Q: The target is a carboxypeptidase-like regulatory domain-containing protein from Flavobacterium.

Target sequence: MKQLLYISFFLFSILSFGQNIKTKTIKVFVFGSVSYIKTQIPVFEADILIYTDGRVRETKTDKDGKFQIEVKEGDELIFSVLGYDEQKILITDKNCYKIFLWSKDFDVWESRKTFKKNRRYYRKLEKEILKKEKKGIYDCFD

Starting nanobody, numbered sequentially: QVQLQESGGGLVQPGGSLRLSCAASGTTVSKNTMGWYRQAPGKERELVASITPQGLKGYAESVEGRFTISRDNVKNTLYLQMNSLKPEDTAMYYCRDIALDSWGQGTQVTVSS

Folding the sequences together gives this model.
């Protein structure tokens, strides 16, 4: 009768029980703010802590700022990412999510030369990201 | 200049308990997300427990209900209370300031009958 413990152990990628409690894999795209540009861009290859109902998991975004994770409909996920304010989402019947993080407000000195170099870099990256967006790389509909 | 120093590891029998400590300097344990990680021989390092500045605690599924993360802001020290220890908990345990990506040297926990 109490199969939920063993089901979650063996079928974590397939199924769990309860009212709308089936375990499902979701896709999450993570975007973050950057001081040098207006566009929030993917948070590449970053460690992500994900808190759900007393549990924490660690995962890593890929080169497109994406990761996958097993969840249950109705879960509230809290995301903690280095340098960003925490963000919470509610898992619904959707299987793909975009989250937008805001960088923490740091009082960090930066020379004018370094600022211009970083801004130039991020403006180029922004152009690359916009091209990928047009190609559908960050779309939730596969 | 962040320094994290773990202590409290050792050899215990299955079902026993240990309390790990992580004394911090150059950072404040209440202001950054802090975590305990472990690495068993031949395995990758894995997150065991974490605590955010707001006091939100989280645990790996394998230790939930047995381990408790806490901190003492006066002593600037992070703790891991480990109860009902199993041979599978045998590993080197590391303290990490996750916000600064700073690690301690580790303390060995060995659970063997």
């Amino acid at each position: 009768m109490k199969q939920l413990l063993y089901i979650s152990f063996f079928l974590f990628s397939i199924l769990s029980f309860g009212q709308n409690i089936k375990t499902k894999t979701i896709k999450v795209f993570v975007f973050g703010s950057v001081s040098y540009i207006k566009t929030q861009i993917p948070v590449f290859e970053a460690d992500i802590l994900i808190y759900t109902d007393g549990r924490v998991r660690e995962t890593k975004t890929d080169k497109d700022g994406k990761f996958q994770i097993e969840v249950k409909e109705g879960d509230e996920l809290i995301f903690s990412v280095l340098g960003y304010d925490e963000q919470k989402i509610l898992i619904t019947d959707k299987n793909c999510y975009k989250i937008f993080l805001w960088s923490k407000d740091f009082d960090v000195w930066e020379s004018r030369k370094t600022f211009k170099k970083n801004r130039r870099y991020y403006r180029k990256l922004e152009k690359e990201i916009l091209k990928k967006e047009k190609k559908g790389i960050y779309d939730c509909f596969d | 200049q962040v320094q994290l120093q773990e202590s409290g590891g050792g050899l215990v029998q299955p079902g026993g308990s240990l309390r790990l400590s992580c004394a911090a300097s150059g950072t404040t344990v209440s202001k950054n997300t802090m975590g305990w990680y472990r690495q068993a021989p031949g395995k990758e390092r894995e997150l065991v427990a974490s605590i955010t500045p707001q006091g939100l605690k989280g645990y790996a599924e394998s230790v939930e209900g047995r381990f408790t993360i806490s901190r003492d802001n006066v002593k600037n020290t992070l703790y891991l209370q480990m109860n009902s220890l199993k041979p599978e908990d045998t590993a080197m345990y590391y303290c990490r300031d996750i916000a600064l990506d700073s690690w301690g040297q580790g303390t060995q926990v060995t659970v063997s009958s």

A: Every structure and outcome here is computed; none is measured.

Q: The first trial combines p.Ser50Thr and p.Tyr59Arg in the nanobody's CDR2 loop. Ser50 hydrogen-bonds to target Tyr51, and Tyr59 pairs its backbone with target Gly54 and Val56. What happens?

A: Predicted affinity is lower, and no reliable binding pose emerges. Either change could be responsible. The start remains the working design.

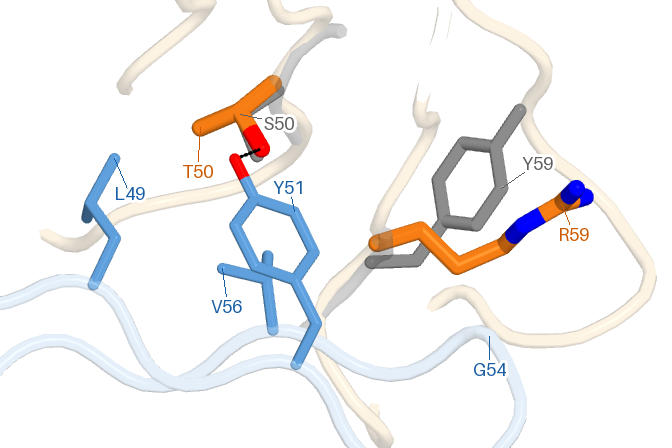
Changes p.Ser50Thr and p.Tyr59Arg near target Tyr51, Gly54 and Val56, with old side chains gray, new ones orange and target residues blue. Each close-up shows one of several predicted models, with close polar atoms joined by dashes; the text follows the consensus of the predictions, so the two can differ.

Q: What about p.Gln54Asn, where CDR2 grazes target Glu86?

A: This is predicted to improve binding and is carried forward. The shorter amide also only grazes Glu86, so the contacts leave the gain unexplained.

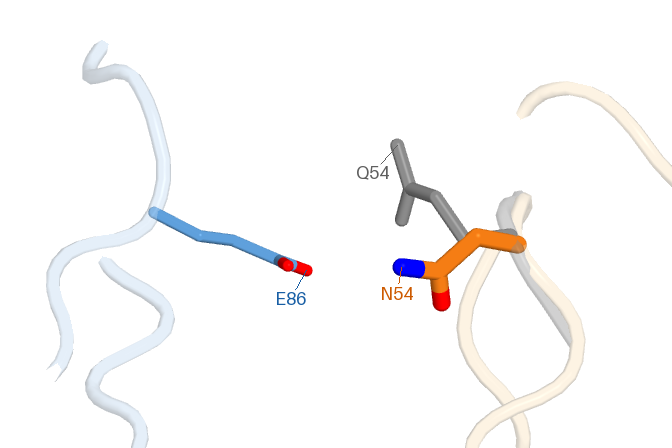
Change p.Gln54Asn beside target Glu86.

Q: Gly58 in CDR2 lightly touches target Tyr51, Gly54, Arg55 and Val56. How does p.Gly58Phe fare?

A: It is expected to reduce affinity sharply. The pose becomes uncertain, perhaps because a ring cannot fit so close to the target.

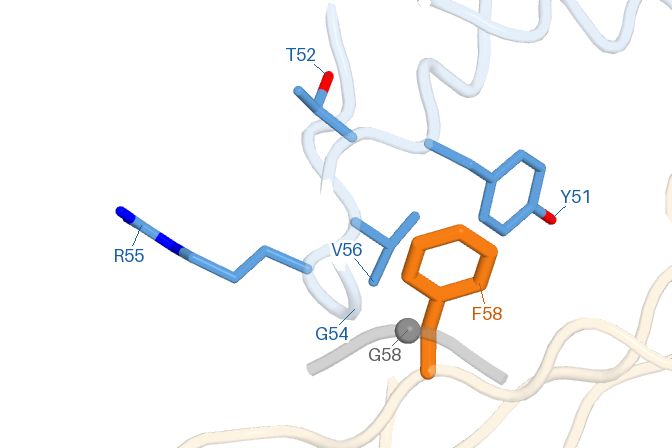
Change p.Gly58Phe with target Tyr51, Gly54, Arg55 and Val56.

Q: And p.Lys57Ile next door, where the lysine brushes target Tyr51 and Gly54?

A: The change is predicted to be neutral and is not kept. Isoleucine makes the same faint contacts, suggesting that this side chain contributes little.

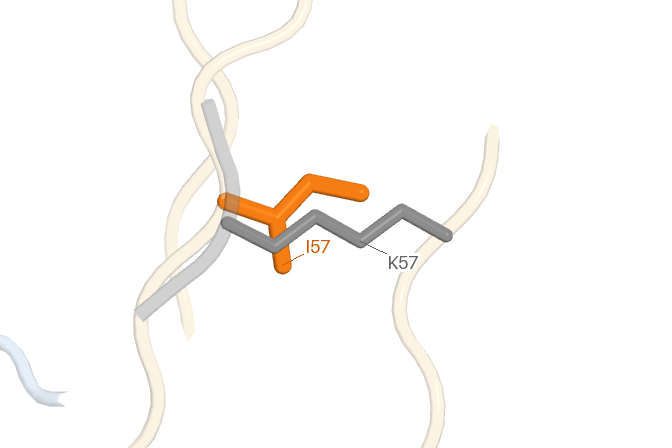
Change p.Lys57Ile, with no target residue close enough to draw.

Q: Next come p.Ser50Asp and p.Gly58Leu. Ser50 bonds to and rests against target Tyr51, while Gly58 skims that ring and target residues 54 to 56.

A: Predicted affinity is far lower, with no dependable pose. Crowding at 58 or burial of a charge at 50 could explain it.

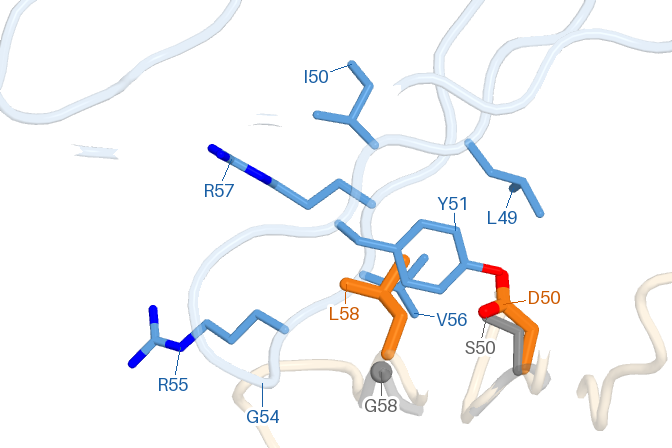
Changes p.Ser50Asp and p.Gly58Leu, laid onto the earlier pose near target Leu49, Tyr51 and Val56.

Q: What follows from p.Tyr59Thr with p.Ile98Trp? Tyr59 makes backbone bonds to target Gly54 and Val56, and Ile98 in CDR3 leans on target Leu49.

A: The pair is predicted to boost binding greatly and joins the working design. Thr59 keeps the backbone bonds. Trp98 spreads over target Asp47, Ile48, Leu49 and Leu82 and hydrogen-bonds to Glu58. Its broad ring and NH donor plausibly suit this partly greasy, partly acidic patch, though neither change is tested alone.

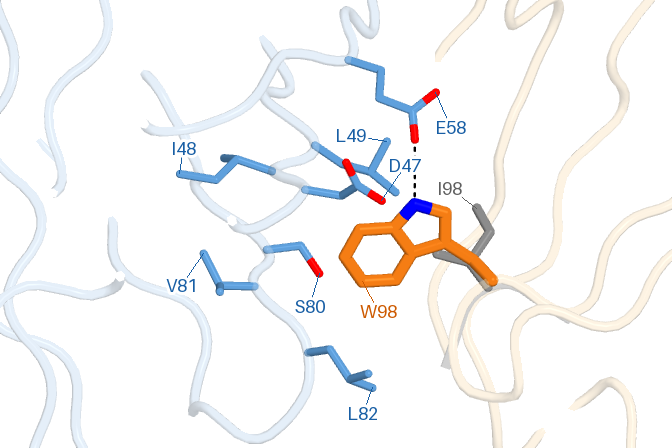
Change p.Ile98Trp among target Asp47, Ile48, Leu49, Glu58 and Leu82.

Q: Consider p.Lys57Tyr and p.Thr59Ser, at the faint contact with target Tyr51 and Gly54 and the neighboring backbone pairing.

A: Predicted affinity is essentially unchanged, so the working design stays. Both sets of contacts persist, as fits positions that depend little on side chains. Framework Glu61 and Glu64 lose contact with target Arg55, including Glu64's salt bridge, at no evident net cost.

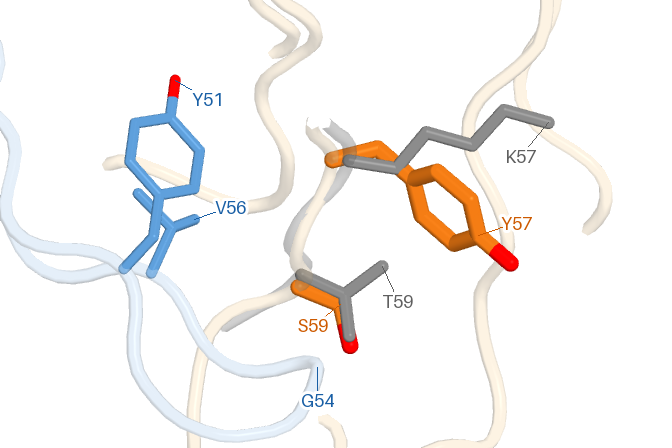
Changes p.Lys57Tyr and p.Thr59Ser near target Tyr51, Gly54 and Val56.

Q: How about p.Thr59His with p.Trp98Val, replacing the backbone-paired threonine and the ring that covers target Leu49 and its neighbors?

A: They are predicted to diminish binding. His59 retains the pairing and framework Leu47 gains contact with target Glu58, but Val98 reaches only Leu49. Losing the ring's coverage and hydrogen bond is the likelier cause.

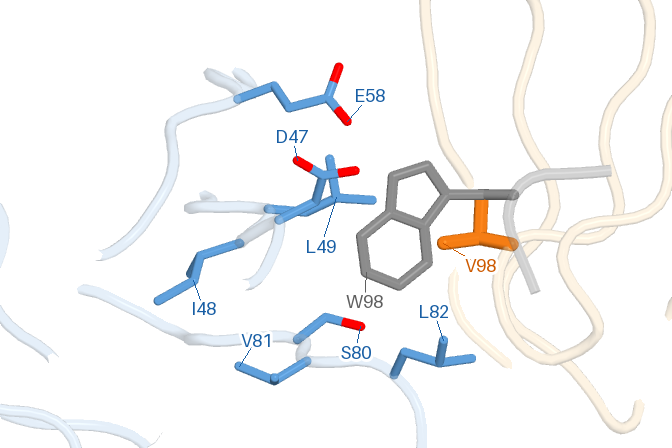
Change p.Trp98Val with target Asp47, Leu49, Glu58 and Leu82.

Q: Now p.Ser50Gly and p.Ile51Ser in CDR2. Ser50 hydrogen-bonds to target Tyr51, which the nanobody's Ile51 hardly contacts.

A: This combination is predicted to be deleterious. Gly50 merely brushes target Tyr51 and Val56, and Ser51 stays marginal. Trp98 loses its bond to target Glu58, although nanobody Arg96 gains a salt bridge to target Asp47. The lost hydrogen bonds may matter, as may weaker support for the loop.

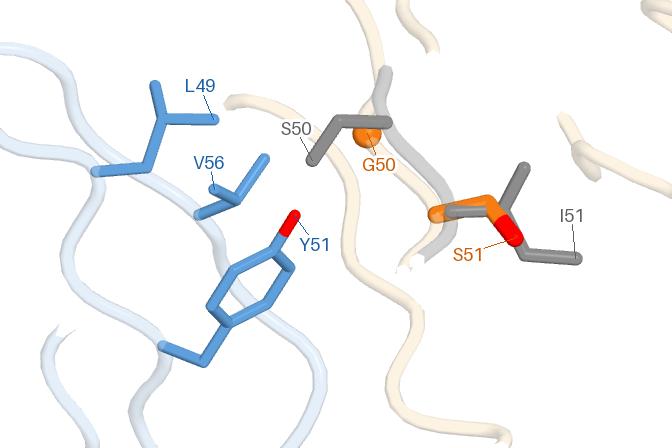
Changes p.Ser50Gly and p.Ile51Ser near target Leu49, Tyr51 and Val56.

Q: What if p.Ser50Trp accompanies p.Asn54Lys, altering the bond to target Tyr51 and the slight contact with target Glu86?

A: Together they are predicted to impair binding severely, leaving no trustworthy pose. Tryptophan may be too bulky at 50, but the lysine's share is unknown.

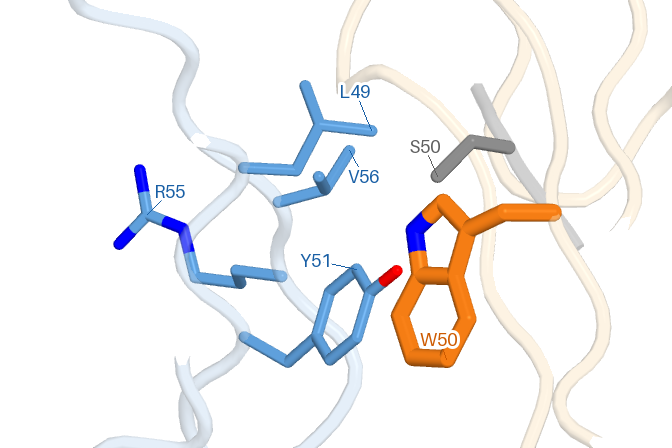
Change p.Ser50Trp with target Leu49, Tyr51, Arg55 and Val56.

Q: Another trial pairs p.Ser50Lys with p.Leu56Asp. Ser50 bonds to target Tyr51, and Leu56 in CDR2 nestles against target Tyr51 and Ile78.

A: Affinity is predicted to be much lower, and the pose is unresolved. Both changes bring charge to a largely hydrophobic surface, where shedding water is probably costly.

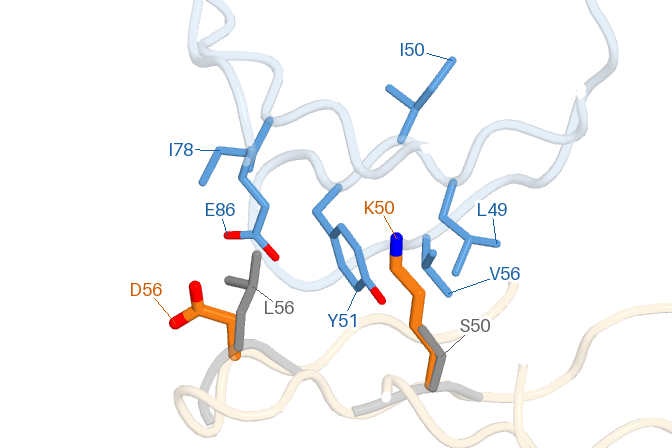
Changes p.Ser50Lys and p.Leu56Asp, laid onto the earlier pose near target Leu49, Tyr51, Val56 and Ile78.

Q: What does p.Gly58Gln do alone, where glycine skims target Tyr51 and residues 54 to 56?

A: It is predicted to be strongly deleterious, with no convincing pose. A flexible polar side chain fares like phenylalanine, suggesting a lack of room or a backbone shape that needs glycine.

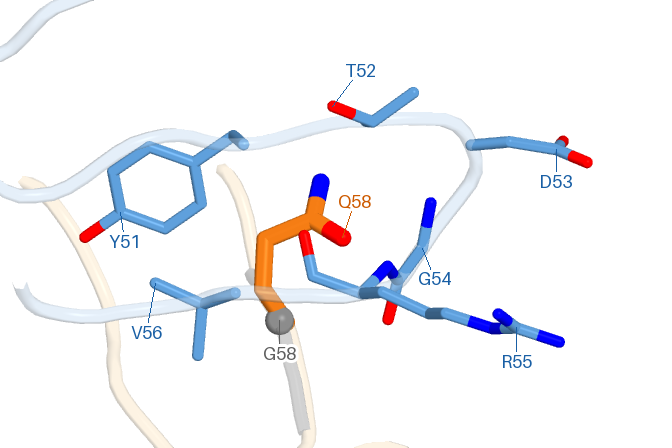
Change p.Gly58Gln, laid onto the earlier pose beside target Tyr51, Gly54, Arg55 and Val56.

Q: Take p.Ser50Met with p.Thr52Glu. Both CDR2 residues meet target Tyr51, serine through a hydrogen bond and threonine through packing.

A: These are expected to enhance affinity, and both enter the working design. Met50 lies against target Leu49, Tyr51 and Val56. Glu52 keeps the packing and hydrogen-bonds to target Tyr51 and Ser80, despite nearby acidic Glu86. A pliable nonpolar chain and new polar bonds apparently outweigh the losses: Glu64's salt bridge, framework Tyr37's packing against target Glu58, and Trp98's against target Ile48. The credit cannot be divided.

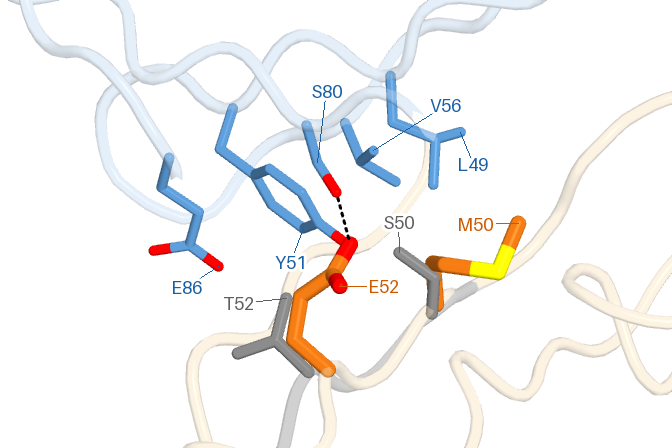
Changes p.Ser50Met and p.Thr52Glu among target Leu49, Tyr51, Val56, Ser80 and Glu86.

Q: And p.Leu56Asp with p.Arg96Leu? Leu56 covers target Tyr51 and Ile78, while Arg96 in CDR3 forms a salt bridge with target Glu58.

A: A large drop in affinity is predicted, and no pose is credible. One change removes hydrophobic packing and the other a charge pair; either might suffice.

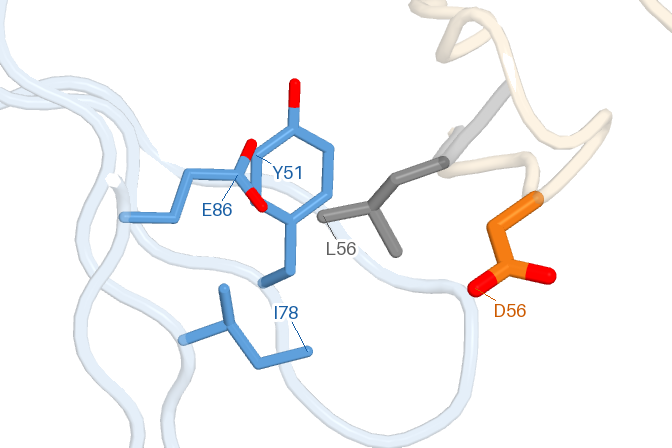
Change p.Leu56Asp near target Tyr51, Ile78 and Glu86.

Q: What of p.Glu52Gln and p.Leu56Gly, at the bonds to target Tyr51 and Ser80 and the packing against Tyr51 and Ile78?

A: They are expected to reduce affinity. Gln52 keeps its predecessor's bonds and adds one to target Glu86, but nanobody Asn54 loses a bond it had formed there. Gly56 makes no consistent contact, so the missing leucine is the main suspect.

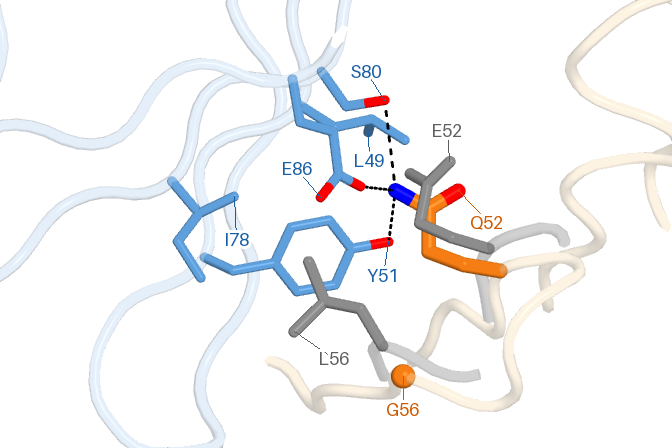
Changes p.Glu52Gln and p.Leu56Gly near target Tyr51, Ile78, Ser80 and Glu86.

Q: Then p.Leu56Pro with p.Ala99Pro? Leu56 sits against target Tyr51 and Ile78, and Ala99 in CDR3 just reaches target Leu82.

A: The prolines are predicted to impair binding. Pro56 keeps both partners and Pro99 presses against Leu82, so the contacts do not explain the loss. Backbone strain is possible.

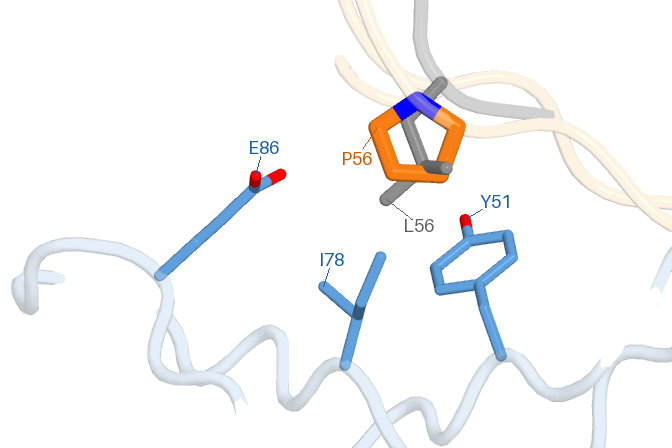
Change p.Leu56Pro with target Tyr51, Ile78 and Glu86.

Q: How do p.Leu56Val and p.Gly58Asn fare, given leucine's contact with target Tyr51 and Ile78 and glycine's closeness to target residues 54 to 56?

A: They are predicted to diminish binding heavily, without a settled pose. This matches every other replacement of Gly58, though the shorter valine may contribute.

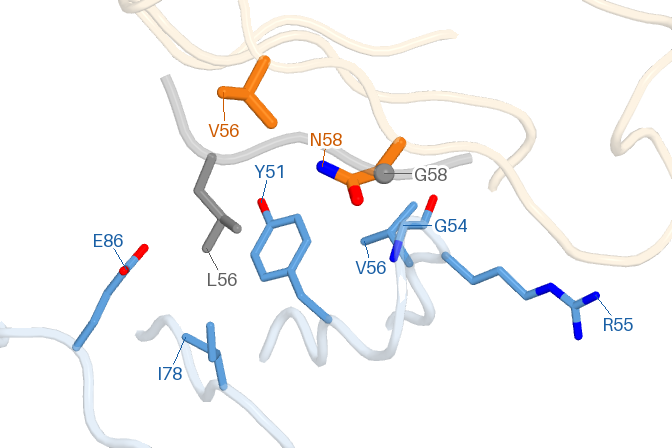
Changes p.Leu56Val and p.Gly58Asn near target Tyr51, Gly54, Val56 and Ile78.

Q: What about p.Glu52Lys? The glutamate hydrogen-bonds to target Tyr51 and Ser80, close to the like charge of target Glu86.

A: Predicted affinity is lower. Lys52 forms a salt bridge with Glu86 and keeps the Ser80 bond, while nanobody Glu64 regains its bridge to target Arg55. Lysine still lies against Tyr51 but loses the hydrogen bond, which may matter more than charge matching.

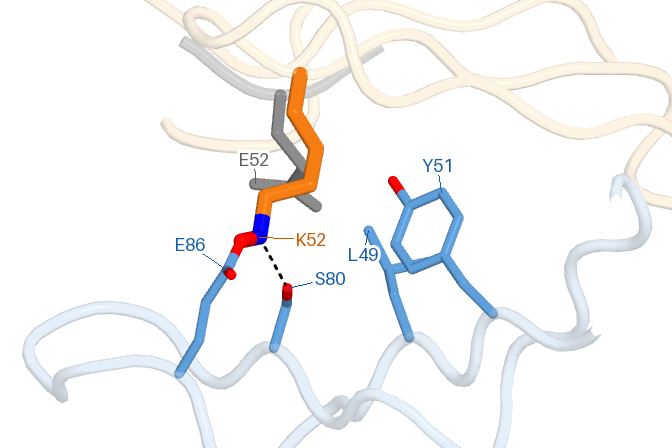
Change p.Glu52Lys among target Leu49, Tyr51, Ser80 and Glu86.

Q: Which design is best overall?

A: The one carrying p.Ser50Met, p.Thr52Glu, p.Gln54Asn, p.Tyr59Thr and p.Ile98Trp. Its predicted affinity is far higher than the start's, and its interface is modelled with confidence.

Its sequence is: QVQLQESGGGLVQPGGSLRLSCAASGTTVSKNTMGWYRQAPGKERELVAMIEPNGLKGTAESVEGRFTISRDNVKNTLYLQMNSLKPEDTAMYYCRDWALDSWGQGTQVTVSS

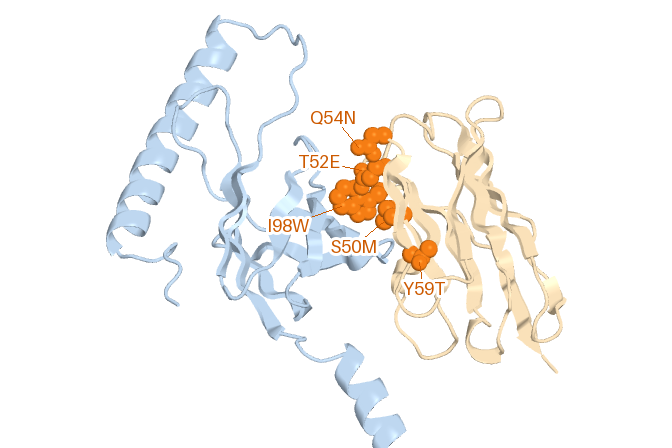
The final complex, with target pale blue, nanobody pale orange and changed side chains as orange spheres.

Q: What does this target want from a binder?

A: The predictions favor nonpolar cover for target Leu49, Tyr51, Val56 and Ile78, supplied by nanobody Met50 and Leu56, with framework Leu47 alongside. They favor a broad ring at 98 that reaches target Leu82 and joins Tyr37 and Arg96 in bonding to target Glu58. Position 52 suits a hydrogen-bond partner for target Tyr51 and Ser80, and 54 a short amide near Glu86.

Position 59 works through backbone pairing with target Gly54 and Val56, and both it and 57 tolerate several side chains. The salt bridges to target Arg55 appear dispensable.

The clearest things to avoid are any replacement of Gly58 and lysine at 52. On evidence from paired changes only, the predictions also disfavor charge or a large ring at 50, shrinking or charging Leu56, shrinking Trp98, and removing Arg96's charge.